Tuning a nanobody against a helical site on a Catenulispora protein

A histidine, whose ring can both form hydrogen bonds and rest against nonpolar side chains, sits on a helix among acidic residues and leucines. It belongs to the target, a peptide chain release factor domain-containing protein from Catenulispora.

The target sequence, possibly a single domain of that protein: MGVGDWAGKLRRSADRLLSRFEDPLEQFELARRRQLDLLADLEHRLLLVRPGSEEEANLLKAKSDLEGRIAEFQGIIARLKVAESAGAADSAADRLEEEMRRLQDDAKRWG

The starting nanobody: EVQLVESGGGVVQPGGSLRLSCAASGFTSSSTISYWYRQAAGIERELIASITSSGNTLYADSVKGRFTISRDNSENTMYLQMNSLRAEDTGLYYCVKTVYTERGGSLVSSTTHWGQGTLVTVSS

A model of the two together, with the target as the first chain:
Amino acid sequence: MGVGDWAGKLRRSADRLLSRFEDPLEQFELARRRQLDLLADLEHRLLLVRPGSEEEANLLKAKSDLEGRIAEFQGIIARLKVAESAGAADSAADRLEEEMRRLQDDAKRWG
Amino acid sequence: EVQLVESGGGVVQPGGSLRLSCAASGFTSSSTISYWYRQAAGIERELIASITSSGNTLYADSVKGRFTISRDNSENTMYLQMNSLRAEDTGLYYCVKTVYTERGGSLVSSTTHWGQGTLVTVSS
């Protein structure tokens, strides 16, 4: 795969992401900020749970899952800032939409 | 160069009120838990109240209904309104903030910062 072909793939992926989102990088940054807010809320709830309780286990599991999603989004943001990879743009849009829904549900449950 | 500076402590009679302030500087993240802790002489520090970036609050049972934590996001300032003060509220009050940020690659980290404390004395 030559340099021009690689660059063409990146442009097409960026175009597809822009067709689904106005300013995709800003949307990913916003989602990451919301993920961090939820992390703080989960830690906040952990202040009052009884050690060893089922609630503690559920909160810790939710925290671990959220930390993984934060790491994923940090990686996507880094790629978007340098150069958008052709393959990542389509799955990134799906992941952003899924994450927005999960964050809304999680905030109602854990916020 | 993160700093938390408390103010508003002083001497007050039982039943009186005080408002503590905590000015934060050098913070670049808005994803936080902010706390007020207090420590009386010879006693371990006690969590009094906390507030998250989302606005969710918690209070110790000993202060519920008398103390109110709040934030002014435009000035990076947190407050503790203390009403109906009692002798047992006497102590050194600390502003504390835990900040959640990314650190190198994909790791999430938290860092907790403490202020110097402001003294509250409730005595007749």

All structures and outcomes here are computed, and none has been checked by experiment. Residues are numbered sequentially along each chain, without an antibody numbering scheme. Each round edits the best design so far, called the baseline, within its binding loops (CDR1 to CDR3). The starting nanobody has no reliably predicted position on the target.

Q: What does S30N/S54A do, placing an amide in CDR1 and removing a hydroxyl from CDR2?

A: Predicted affinity is lower, so the baseline stays. Neither design can be placed reliably on the target, which leaves no contacts to explain the loss, and neither edit can be blamed individually.

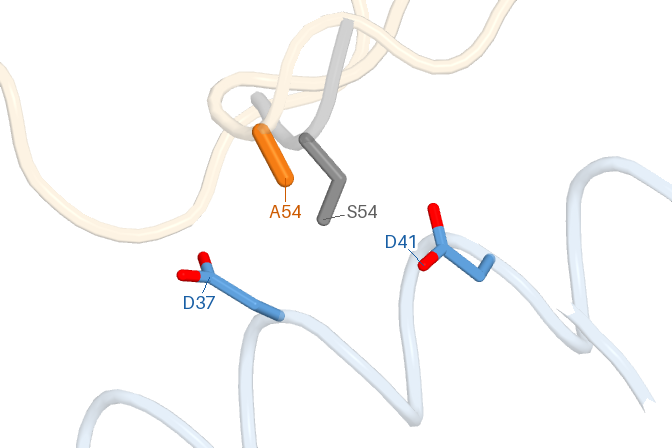
S54A near target Asp37 and Asp41, with the old side chain gray, the new one orange and target residues blue. In every panel, a dashed line is a polar contact in that particular model; the description keeps to bonds found in a majority of the models.

Q: How does L58G fare, removing a CDR2 side chain altogether?

A: The modelled interaction gets weaker, and the edit is dropped. Glycine offers less nonpolar surface and a more flexible backbone, but with both placements uncertain, the cause remains open.

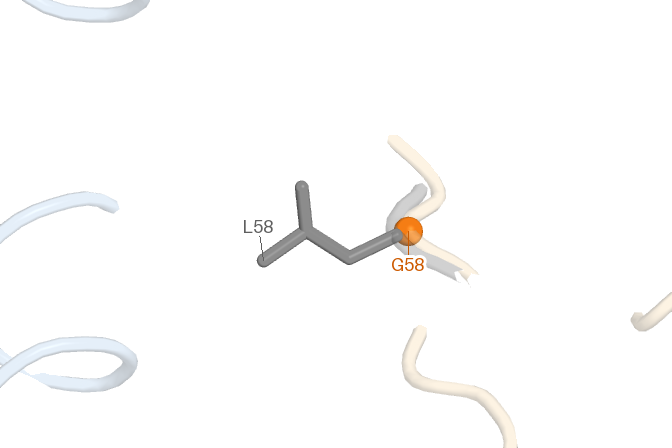
L58G, with the old binder laid onto the new pose and no target residue close enough to draw.

Q: What follows from S106L, which trades a small polar CDR3 residue for a larger hydrophobic one?

A: The variant is predicted to bind more weakly, so Ser106 stays. Again there is no dependable geometry from which to read a reason.

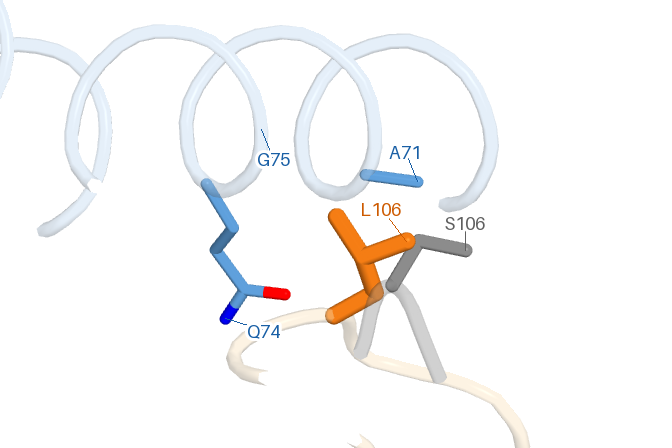
S106L with target Ala71, Gln74 and Gly75.

Q: What about V108P, which puts a proline into CDR3?

A: Predicted affinity is higher, and this becomes the baseline. The nanobody now has a credible placement, with Pro108 against target Leu39, Glu67 and Ile70. Proline restricts the backbone and offers a compact nonpolar ring, so it may steady the loop while fitting this helical surface.

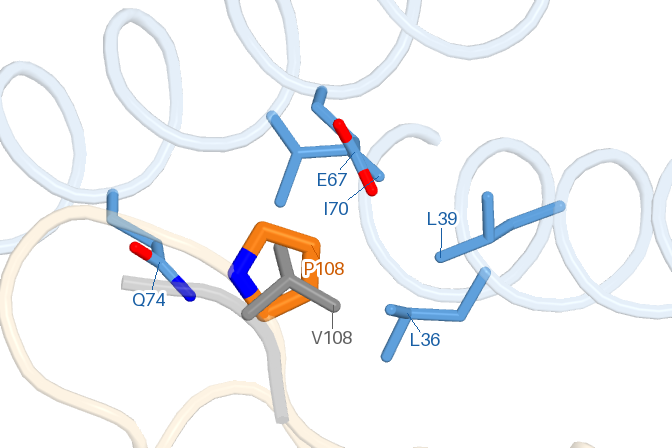
V108P with target Leu36, Leu39, Glu67, Ile70 and Gln74.

Q: How does CDR2 respond to S50R, which adds a long, positively charged side chain?

A: The modelled interaction gets much weaker, and the edit is discarded. Binder Ser50 forms a hydrogen bond with target His44, whereas the arginine variant cannot be placed reliably. Although the site has acidic residues, this spot probably lacks room for arginine.

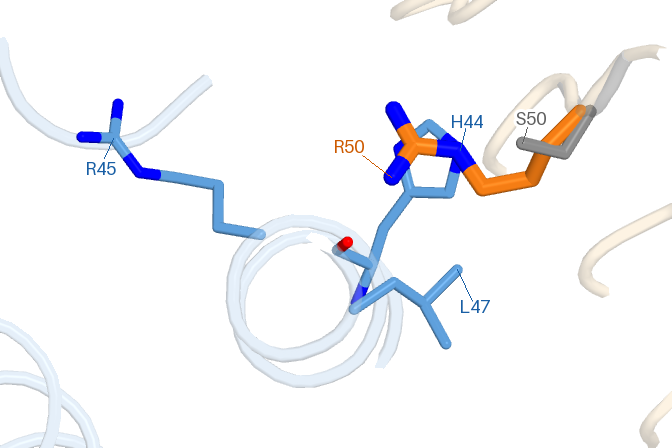
S50R laid onto the earlier design's pose, with target His44, Arg45 and Leu47.

Q: What happens with I33W/L107Y, which brings aromatic rings into CDR1 and CDR3?

A: Predicted affinity is far lower, so the baseline holds. Binder Ile33 rests against target Ala40, Glu43 and His44, while binder Leu107 only grazes target Glu67. With both replaced, the placement becomes uncertain. Tryptophan may crowd the helix, though this round cannot separate the two edits.

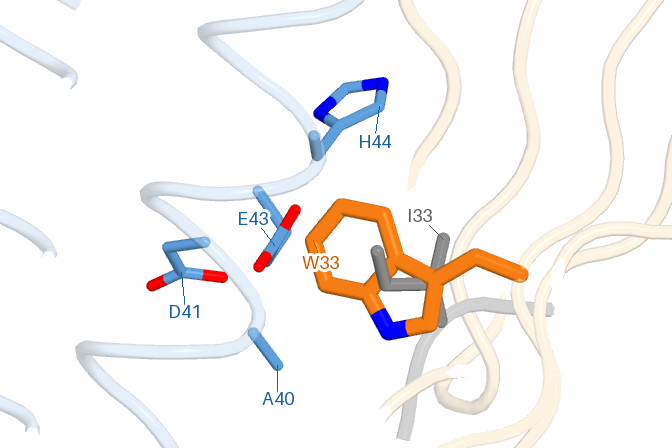
I33W with target Ala40, Asp41, Glu43 and His44.

Q: What does P108L do, exchanging the CDR3 proline for another nonpolar residue?

A: This variant is predicted to bind much more weakly, and proline stays. Its fit against target Leu39, Glu67 and Ile70 gives way to an unreliable model. Since valine and leucine both trail proline, hydrophobicity alone seems insufficient here.

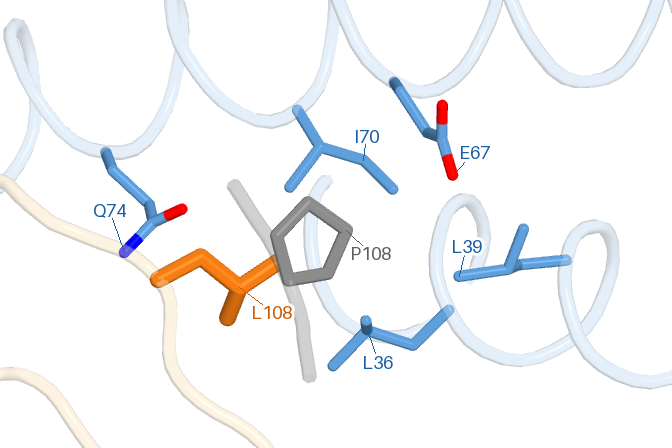
P108L with target Leu36, Leu39, Glu67, Ile70 and Gln74.

Q: And I33L, which swaps a CDR1 residue for its isomer?

A: The modelled interaction gets much weaker, so Ile33 is retained. Isoleucine meets target Ala40, Glu43 and His44, but leucine leaves the nanobody without a trustworthy placement. The two are the same size, which suggests that the position of the branch matters.

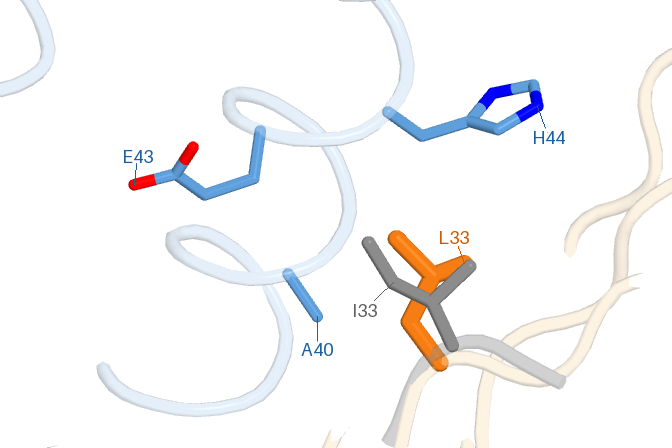
I33L with target Ala40, Glu43 and His44.

Q: What comes of T57L/L58G, at neighboring CDR2 positions?

A: The nanobody is predicted to bind more tightly, and both edits enter the baseline. Binder Thr57 only brushes target His44, and Leu57 lightly reaches both His44 and Leu48. Binder Leu58 lies against target His44, Leu47 and Leu48, while Gly58 keeps just faint contact with His44 and Leu48. Elsewhere, binder Glu102 loses contact with target Gln74.

These changes do not explain the gain. L58G alone lowers predicted affinity in the starting design, so its effect may depend on its neighbor or on the baseline, or T57L may outweigh it.

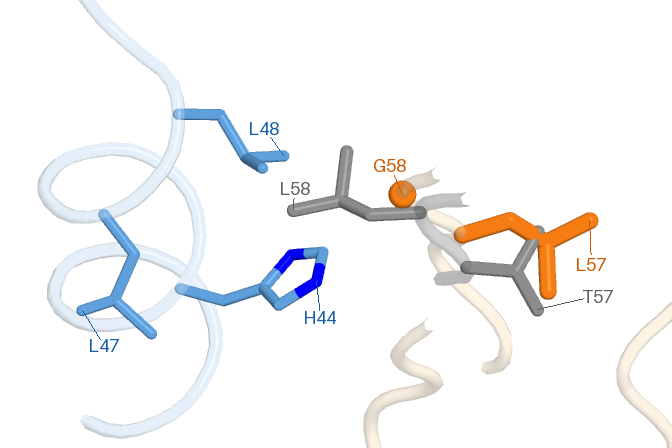
T57L/L58G with target His44, Leu47 and Leu48.

Q: How does E102V fare, replacing a CDR3 negative charge with a small branched hydrocarbon?

A: Predicted affinity is far higher, and the edit is carried forward. Binder Glu102 forms a salt bridge with target Arg32. Valine gives that up, yet still touches Arg32 and also meets target Ile70 and Gln74, while binder Leu107 and Pro108 gain contact with target Glu67. An exposed salt bridge competes with water, so closer nonpolar packing plausibly offers more here.

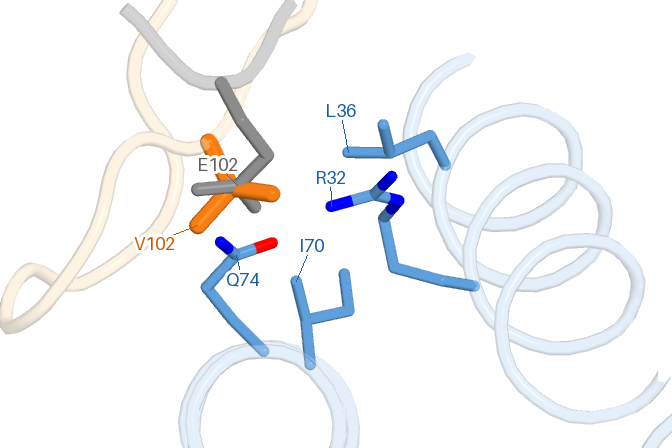
E102V with target Arg32, Leu36, Ile70 and Gln74.

Q: What is the effect of T32I/T52L, which makes threonines in CDR1 and CDR2 hydrophobic?

A: The modelled interaction gets much weaker, and neither edit is kept. Binder Thr32 just skims target Ala40, but binder Thr52 hydrogen bonds to target Asp41 and sits against Asp41 and His44. The variant has no dependable placement. Leucine cannot supply that hydrogen bond, a likely cost, though the pair alone cannot show which edit matters.

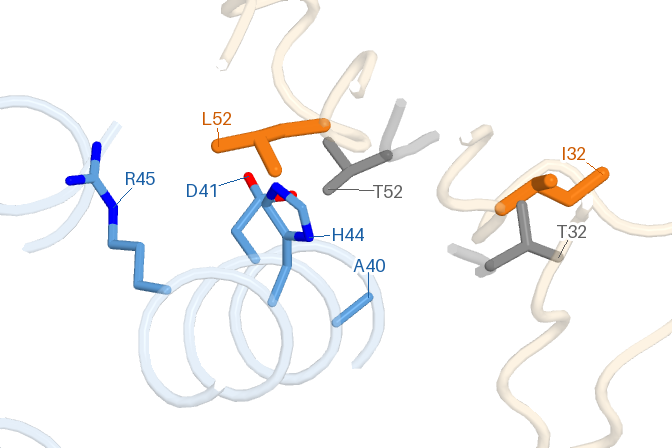
T32I/T52L with target Ala40, Asp41, His44 and Arg45.

Q: What about S53E/S54Y, which turns two CDR2 serines into an acid and an aromatic?

A: Predicted affinity is much lower, leaving the baseline unchanged. Binder Ser53 and Ser54 hydrogen bond to target Asp37 and Asp41, respectively, and both bonds disappear. Glu53 instead lies against Asp37, where like charges may repel. Tyr54 spreads across target Asp37, Leu38, Asp41, Ala107 and Gly111, but the broader contact apparently fails to compensate.

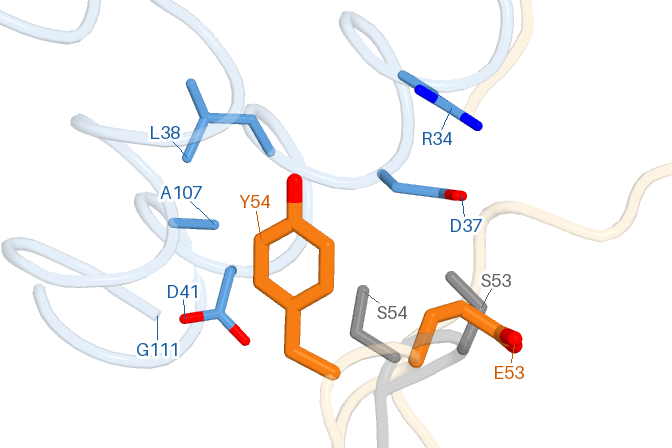
S53E/S54Y with target Arg34, Asp37, Leu38, Asp41, Ala107 and Gly111.

Q: What does P108F do, putting an aromatic ring where the CDR3 proline sits?

A: The variant is predicted to bind far more weakly and is set aside. Phenylalanine touches the same target residues as proline: Leu39, Glu67 and Ile70. However, binder Val102 loses target Ile70, and binder Leu107 loses target Glu67. The larger ring may keep its own contacts while displacing the surrounding loop.

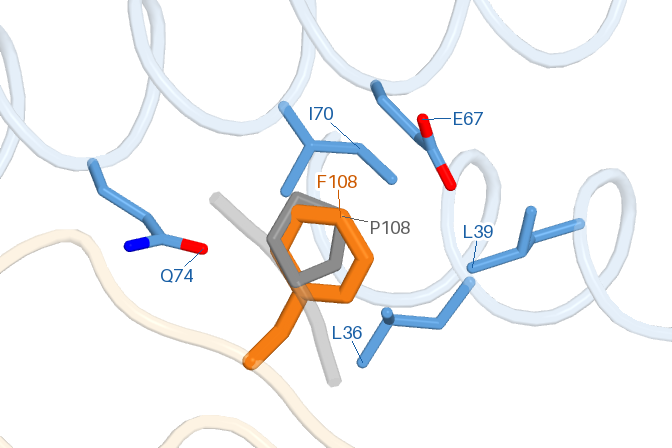
P108F with target Leu36, Leu39, Glu67, Ile70 and Gln74.

Q: How does CDR1 respond to I33N, which introduces a polar amide?

A: Predicted affinity is far lower, so isoleucine remains. Asn33 touches target Ala40 and hydrogen bonds to its backbone, but loses isoleucine's contacts with target Glu43 and His44. Binder Ser31 also stops packing against target Asp37, and binder Val102 trades target Arg32 for Leu36. The new hydrogen bond seems a poor exchange for a well-fitted nonpolar side chain.

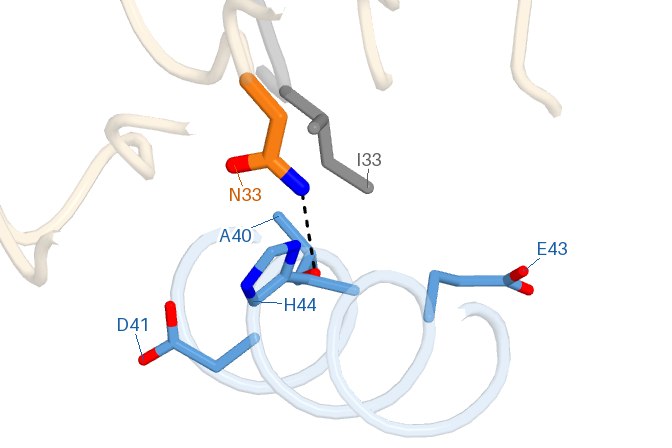
I33N with target Ala40, Asp41, Glu43 and His44.

Q: What happens with V102E/P108L, which puts glutamate and leucine into CDR3 together?

A: The modelled interaction gets much weaker, and the baseline stands. Glu102 restores the salt bridge to target Arg32 and keeps target Gln74, but loses Ile70. Leu108 keeps target Glu67 and Ile70 but loses Leu39. Packing also lapses between binder Ser31 and target Asp37, and between binder Leu107 and target Glu67. Each residue fares poorly in an earlier single-edit comparison, so both probably contribute.

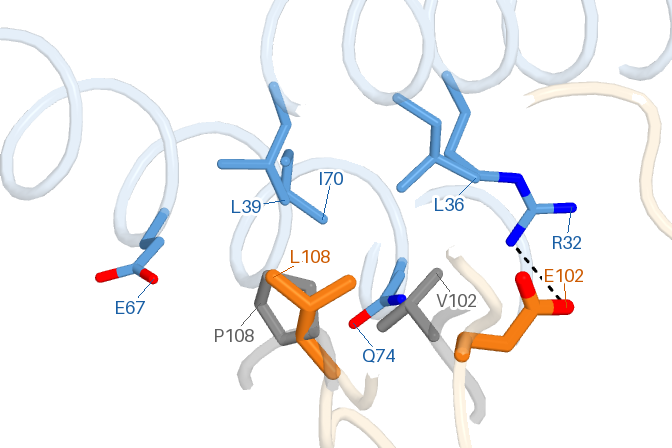
V102E/P108L with target Arg32, Leu36, Leu39, Glu67, Ile70 and Gln74.

Q: What does the CDR1 edit T32I do on its own?

A: The nanobody is predicted to bind more weakly, so Thr32 stays. Threonine lightly touches target Ala40, while isoleucine finds no consistent partner. Target Asp37 also loses its packing with binder Ser31 and its hydrogen bond with binder Ser53, suggesting a shift in the loops. The drop is smaller than for T32I/T52L, which implies that T52L adds harm in that pair.

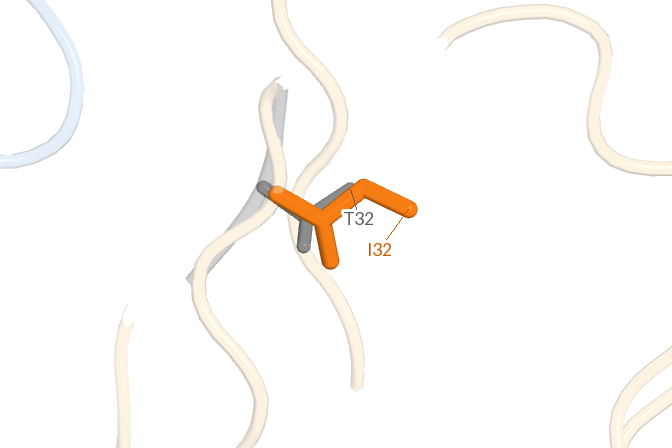
T32I, with no target residue close enough to draw.

The best design overall carries T57L/L58G/E102V/V108P. Its predicted affinity is far higher than that of the start, and its interface is modelled with confidence.

Its sequence: EVQLVESGGGVVQPGGSLRLSCAASGFTSSSTISYWYRQAAGIERELIASITSSGNLGYADSVKGRFTISRDNSENTMYLQMNSLRAEDTGLYYCVKTVYTVRGGSLPSSTTHWGQGTLVTVSS

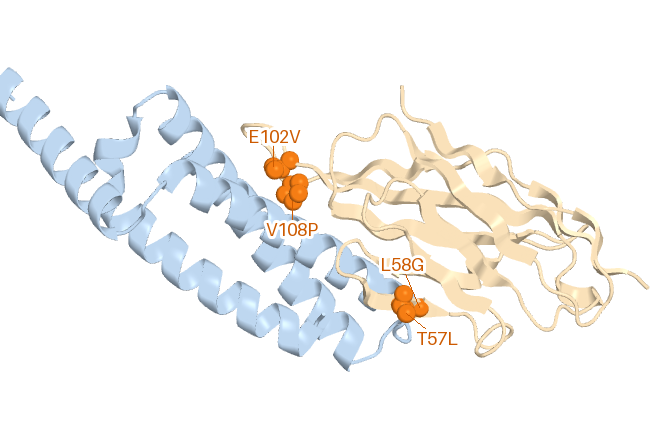
The whole final complex, with the target pale blue, the binder pale orange and side chains that differ from the start as orange spheres.

What this target wants, according to the predictions, is small polar groups beside closely fitted nonpolar ones. Binder Ser31 and Ser53 hydrogen bond to target Asp37, binder Thr52, Ser54 and Asn56 to target Asp41, and binder Ser50 to target His44. For packing, the predictions favor isoleucine at binder position 33 against target Ala40, Glu43 and His44, valine at 102 against target Arg32, Ile70 and Gln74, and proline at 108 against target Leu39, Glu67 and Ile70. Binder Tyr100 covers target Leu39, Ala40 and Glu43, and binder Leu107 meets target Glu67, though neither is tested alone. Binder Leu57 and Gly58 are favored as a pair, for unclear reasons.

The predictions argue against bulky or charged replacements for the small hydrogen-bonding residues of CDR2, against glutamate at 102 or isoleucine at 32, and against every alternative tried at 33 and 108. At those last two positions, exact shape appears to count for more than hydrophobicity alone.